The target, a YbjN domain-containing protein from a Bacteroidota bacterium: MKRAIREQLTQAIQRYLDRRQLKYKVDSDGDFHLLVGFAEVPIQARMLILREGQQGEILSVVVRFEGGYTFSEEEAARKANEWNVLRRWPRIYWRDGHFYGDFHLDCEAGISQRLIELMLHRVLLGSLQFILYLKEHQAEKSRQADSRGVTVPSLSSDWGEELAEQAIAQLFKMLGDKDPLIHH

The starting design, a 68-residue minibinder: MKKELVYIIKQAAEWDGDEITAYLVGAIWRDEDGNLSVTLLDVKITVPMTGDTEELRELLRKKVLEKQ

In silico complex, binder last:
């Protein structure tokens, strides 16, 4: 028997979150809410994972980045654009004093459990990466305020940022490997 | 050899009355050679609403170091 696409997508989302042992809440609309971040960084990602479209066929993730960052509207727009040029997900935008991220996947043609889990994972990792991106931007502002200007460094990060991304990915892989329902 | 705690990945449960609960998911460490490693955590800590202060961050780091 074939389940409605909304129910299939709901089950795929829940399976991903349970397999990764992520804590979440489900609201009255059936939408998934998560908070993730780093203890050392006063910025958090508030993630909302929902099903949109007339049949619930669109996987949508919306993230609000909350916490201690200060940007002018022009600075924020520039930083969002820089991110969007270099990264595929999430899309970043500035609205009402916050950075937001989003990602949408139309599943009208069918649902692949592996694709849903992969994309949710990539958006989650990308959101954590954006937190570190903001942290690095604030550190650059402090250094520039303390020193005379020289050629502005490129957007490429130092080795520590790339290695941190690898360690984060490894952590979430390890959490998934502890789920007894995950095939090897 | 000594490892340095670099990051704690956390989740927070939603606000529950006067308190916020944090779930510590993992710790990222750096050794003297610059290599990163990851340990899994399963730590739940509940704190007052006064929130995301330097005092909170020090408490969370202390809890992670106690688990070593």

The binder's first strand pairs with the target backbone at G37 and A39, while its sheet covers a helical target patch including A167, L171 and L175. All structures and outcomes here are computed, not measured. Each mutant adds swaps to the best binder so far, the incumbent, which stays in place unless beaten.

## Mutant 1: Y7A, G26A, E55K

If these swaps are introduced, binding is predicted to weaken sharply. Binder Y7 lies against target F38, E40 and L132, a surface alanine is probably too small to cover. Binder G26 only grazes the target, and E55 makes no steady contact. The mutant cannot be placed reliably, so its contacts are unknown.

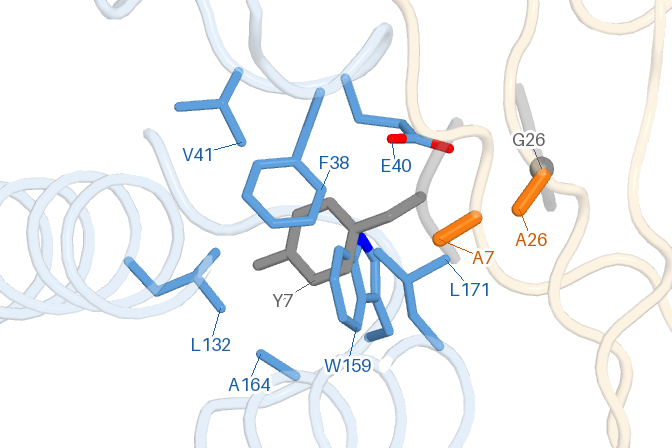
Y7A and G26A near target F38, E40, L132 and L171, with old side chains gray, new ones orange and target residues blue. These views use one predicted model apiece and draw its polar contacts as dashes; only those that persist from model to model count as bonds in the text.

## Mutant 2: I8L, Q11M, E14N

With this trio included, the binder is expected to fall far behind the incumbent. Binder Q11 hydrogen-bonds to the backbone of target K23 and L35, using an amide that methionine lacks. I8L also trades away a branching pattern that favors strands. Either could matter, but no dependable pose emerges.

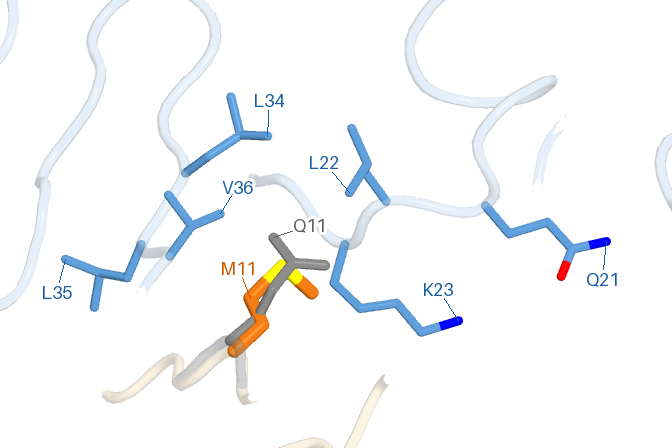
Q11M, laid onto the incumbent's pose, beside target L22, K23, L35 and V36.

## Mutant 3: Y7S, V38I, L40F

According to the prediction, these swaps make the binder much worse at holding the target. Serine keeps a hydroxyl but loses the ring that meets target F38. The other swaps enlarge side chains facing target L171, M174 and L175. With the pose uncertain, lost packing and crowding both remain possible.

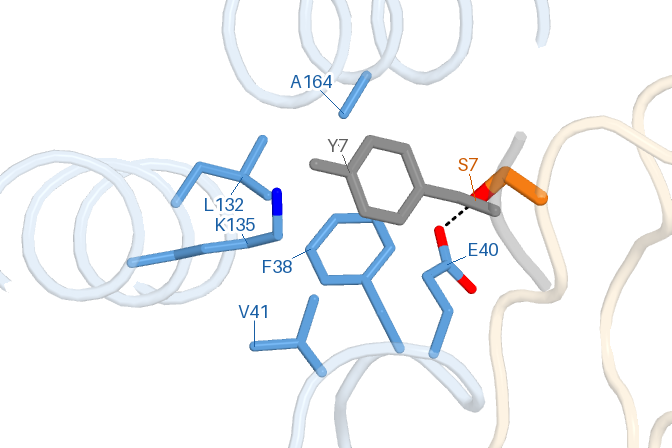
Y7S beside target F38, E40, L132 and K135.

## Mutant 4: I9K, Q11M, D52E

Note that this combination is expected to weaken the complex greatly. Binder I9 nestles among target F38, I168, L171 and F172, where burying a charged lysine would probably be costly. The binder also loses its Q11 amide and lengthens a loop side chain touching target P42. No clear binding arrangement results.

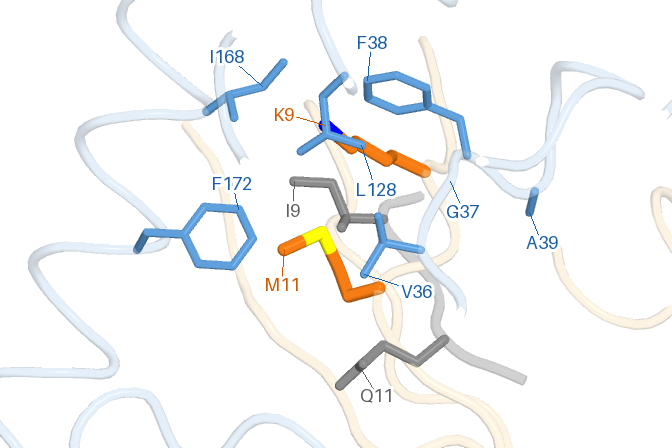
Q11M and I9K, overlaid on the incumbent's pose, near target V36, F38, I168 and F172.

## Mutant 5: V6L, Q11L, R30M

For this mutant, predicted binding deteriorates severely. Binder V6 and R30 only brush the target, so suspicion falls on Q11L: leucine cannot reproduce glutamine's side-chain hydrogen bonds to the target backbone. The new contacts are too uncertain to check this.

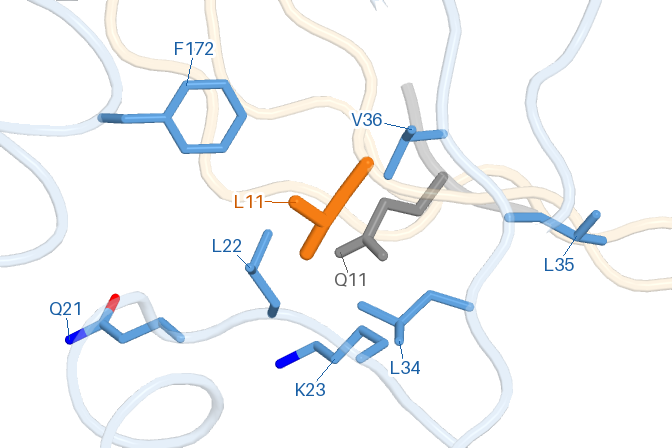
Q11L among target L22, K23, L35 and V36.

## Mutant 6: K10L, A12I, N35K

If these swaps are made, modelled binding improves. Binder L10 gives up lysine's hydrogen bond to target Q44 but keeps the backbone pairing with G37 and the contact with A39. Binder I12 still touches target L35 and adds a backbone hydrogen bond to it, perhaps because isoleucine favors an extended strand.

Binder position 35 has no steady contact before or after, and binder V25 loses touch with target L175. All three swaps carry forward into the new incumbent, though their individual contributions are unknown.

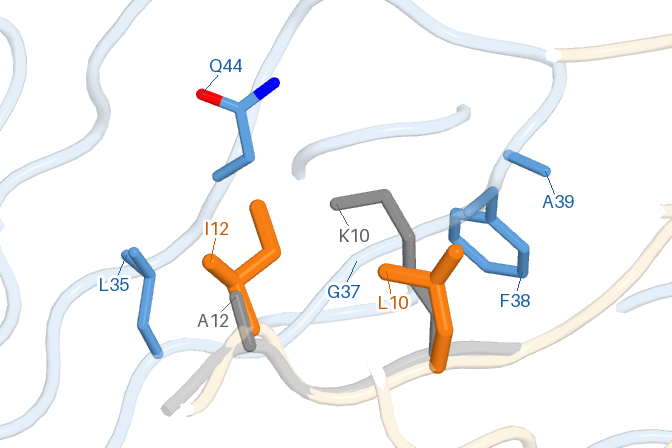
K10L and A12I alongside target L35, G37, A39 and Q44.

## Mutant 7: V6I, Y7A, L10F

As long as it carries this set, the binder is predicted to underperform the incumbent badly. Binder Y7 contacts target F38, E40, L132 and A164 and hydrogen-bonds to K135, whereas alanine merely skims F38 and E40.

Binder F10 keeps the strand pairing and adds contact with target F38, binder I6 reaches target W159, and binder R57 trades packing for hydrogen bonds. These gains apparently cannot replace the tyrosine.

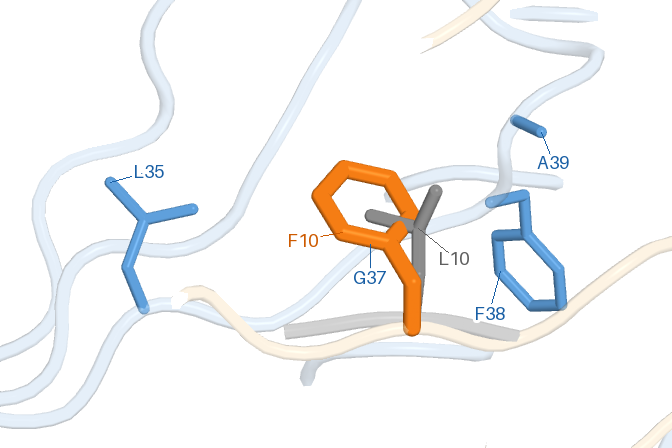
L10F next to target G37, F38 and A39.

## Mutant 8: Y7E, L10D, V43P

The prediction is that these swaps leave the binder far less able to hold the target. No trustworthy pose is found. Carboxylates replace side chains that rest on target F38, L132 and A39, probably a poor match for those nonpolar surfaces. Proline may also distort the binder's fourth strand.

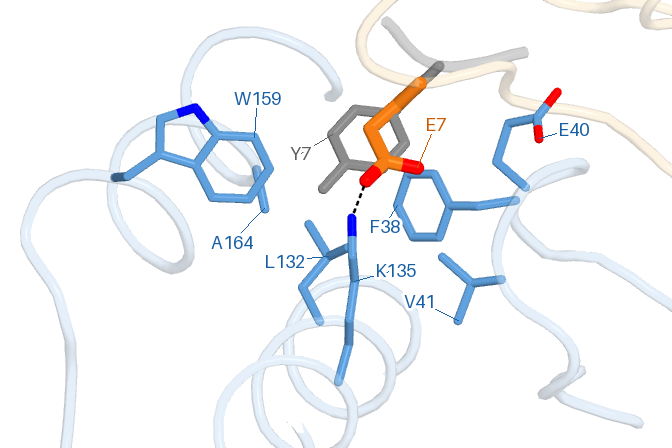
Y7E near target F38, E40, L132 and K135.

## Mutant 9: I9P, Y23H, L40Y

These swaps are expected to destabilize the complex severely. Proline replaces the isoleucine touching target F38, I168 and L171, and may kink the pairing strand. The other swaps alter side chains facing target K23 and the helical patch, with effects that the unresolved pose leaves open.

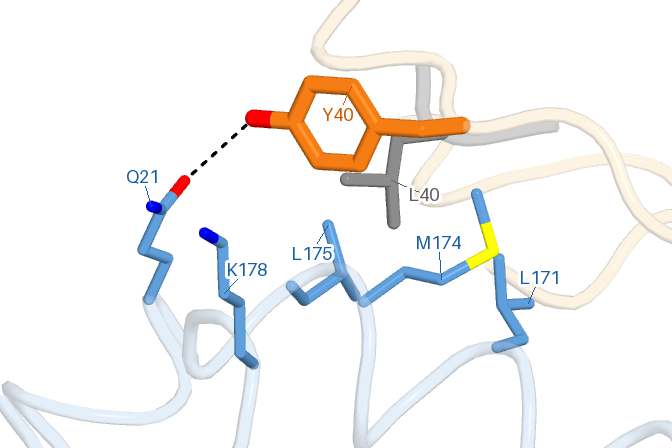
L40Y near target L171, M174 and L175.

## Mutant 10: I8Y, I12P, R30L

For this combination, computed binding drops steeply. Binder I12 pairs with the backbone of target L35, and proline, lacking an amide hydrogen, is poorly suited to such pairing. I8Y adds bulk beside target A39 and E40, while binder R30 has little contact to lose. Without a reliable pose, the cause remains tentative.

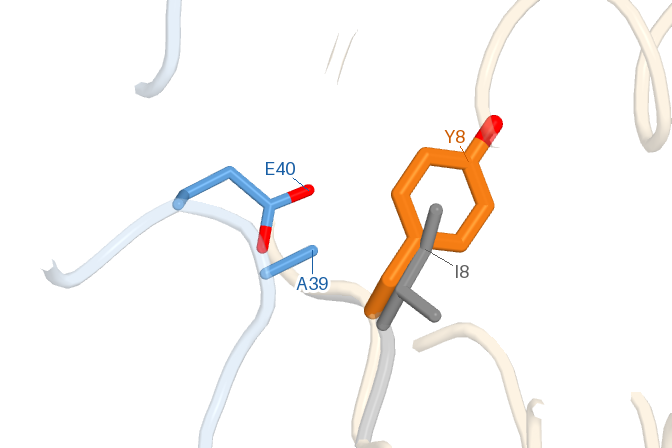
I8Y beside target A39 and E40.

## Mutant 11: Y7L, I9Q, D42E

If these swaps enter the binder, predicted binding becomes much weaker. Leucine cannot make tyrosine's hydrogen bond to target K135, and glutamine brings a polar group to a position facing target F38 and I168. Both seem likelier causes than D42E, at a loop position without steady contact, although the mutant's placement is uncertain.

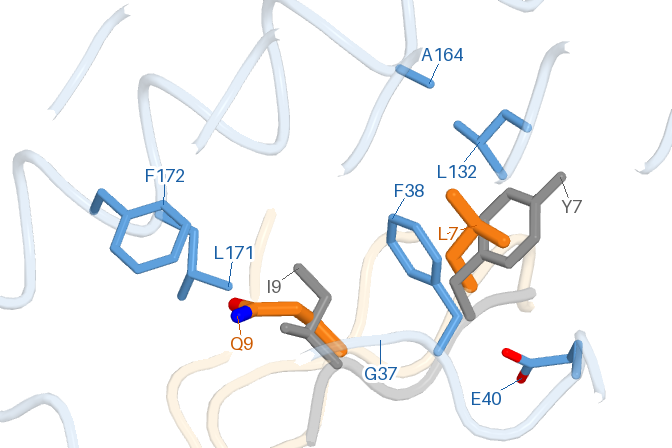
Y7L and I9Q near target F38, L132 and L171.

## Mutant 12: I8Y, I28L, D42E

With these swaps present, the binder is expected to trail the incumbent by a wide margin. Binder I8 pairs with target A39, and binder I28 touches target A167. Replacing both isoleucines might disturb the sheet's fit, but no convincing pose emerges, and the old contacts do not clearly explain so large a loss.

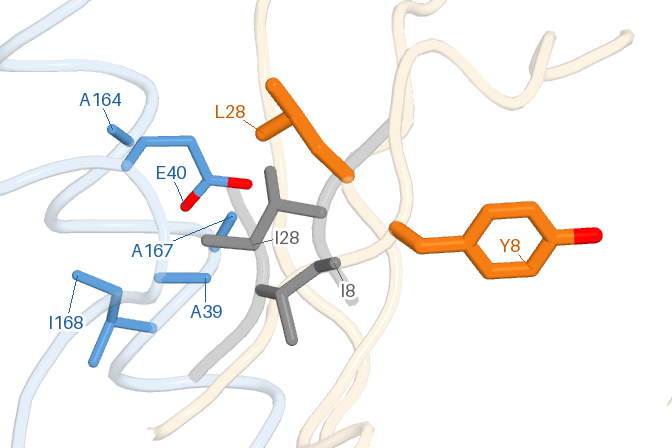
I8Y and I28L, superimposed on the incumbent's pose, near target A39, E40 and A167.

## Mutant 13: I8G, G34F, L40E

According to the prediction, this set greatly loosens the binder's hold. Glycine may make the strand too flexible where it pairs with target A39, and glutamate brings charge toward nonpolar target L171, M174 and L175. G34F adds a ring near target L163. The resulting arrangement cannot be established.

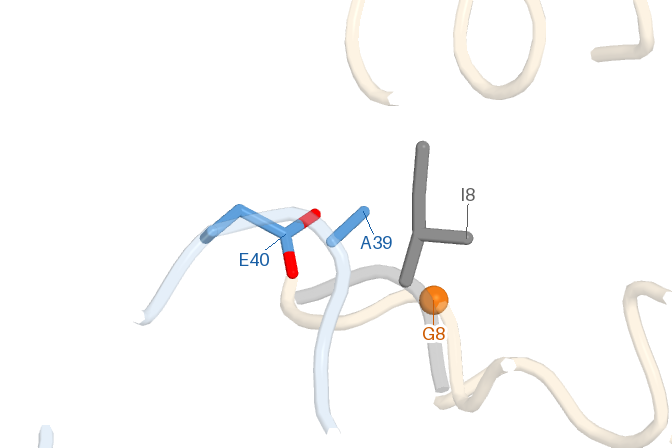
I8G beside target A39 and E40.

## Mutant 14: Q11Y, V38L, R57A

Note that a far weaker complex is expected from these swaps. Tyrosine probably cannot fit where binder Q11 hydrogen-bonds to the backbone of target K23. V38L reshapes a side chain on the helical patch, and R57A truncates one touching target E40. No firm pose is available to separate these effects.

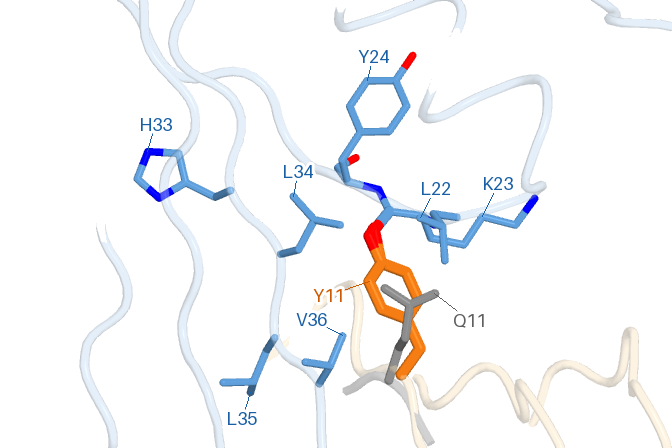
Q11Y among target L22, K23, L35 and V36.

## Mutant 15: A13E, A22I, L40W

For this mutant, predicted binding improves greatly. Binder L40 touches target L171, M174 and L175, whereas W40 rests on L175 in a shifted pose. Binder position 13 still only grazes target K25, and binder position 22 still lacks steady contact.

Binder Y7 now leans on target K135, and binder Q11 regains its hydrogen bond to the backbone of target L35, though binder I12 loses its own. Binder I9 exchanges target I168 and L171 for L128. The gain may come from this overall reseating, since no single swap's contacts explain it. All three swaps join the incumbent.

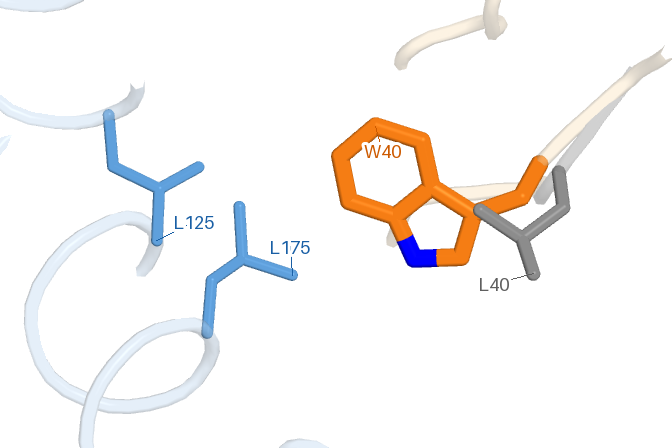
L40W near target L125 and L175, with the old binder laid onto the new pose.

## Mutant 16: I8Y, E14W, L36Y

If these swaps are added, binding is predicted to weaken drastically. Binder E14 forms a salt bridge with target R46, which tryptophan cannot keep. Binder L36 fits against target L163, A167, I168 and L171, whereas Y36 makes no steady contact, perhaps because it is too large.

The pose shifts, and binder W40 leaves target L175 for H121. Binder Y8 preserves the backbone hydrogen bonds, yet it may share the blame, since every mutant containing it fares poorly.

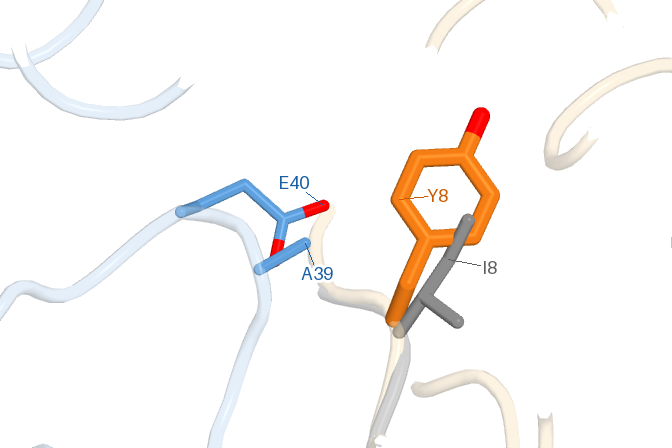
I8Y beside target A39 and E40, with the old binder laid onto the new pose.

## What this target wants

The best design is mutant 15, which combines K10L, A12I, N35K, A13E, A22I and L40W. Its interface is modelled with confidence, and it is predicted to bind far better than the start.

Its sequence: MKKELVYIILQIEEWDGDEITIYLVGAIWRDEDGKLSVTWLDVKITVPMTGDTEELRELLRKKVLEKQ

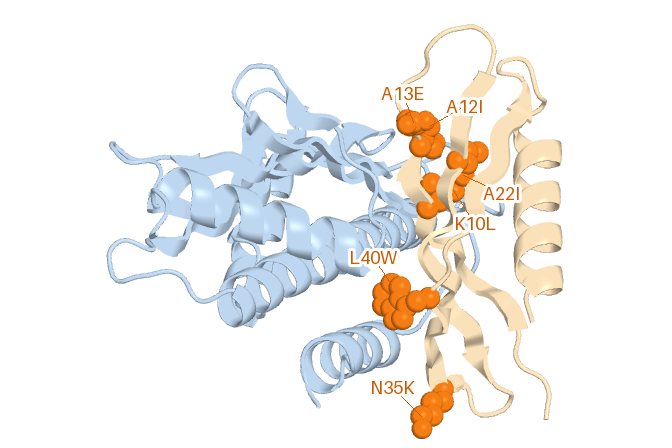
The whole final complex, with the target pale blue, the binder pale orange and side chains that differ from the start as orange spheres.

The predictions favor an intact first strand, with binder I8 and L10 pairing with the backbone of target A39 and G37. Along it, they favor tyrosine at 7 against target F38, L132 and K135, nonpolar isoleucine at 9 against target F38 and L128, and glutamine at 11 to hydrogen-bond with the backbone of target K23 and L35. Every losing mutant alters binder position 7, 8, 9 or 11, and neither winner does, although no swap is tested alone.

Around this strand, the favored design covers the target's helical patch with hydrophobic I28, L36, V38 and W40. Binder E14, R30 and D42 add salt bridges to target R46, E161 and K23, respectively. The predictions argue against proline or glycine in the pairing strand, charge on the nonpolar contacts, and loss of the binder's Y7 ring or Q11 amide.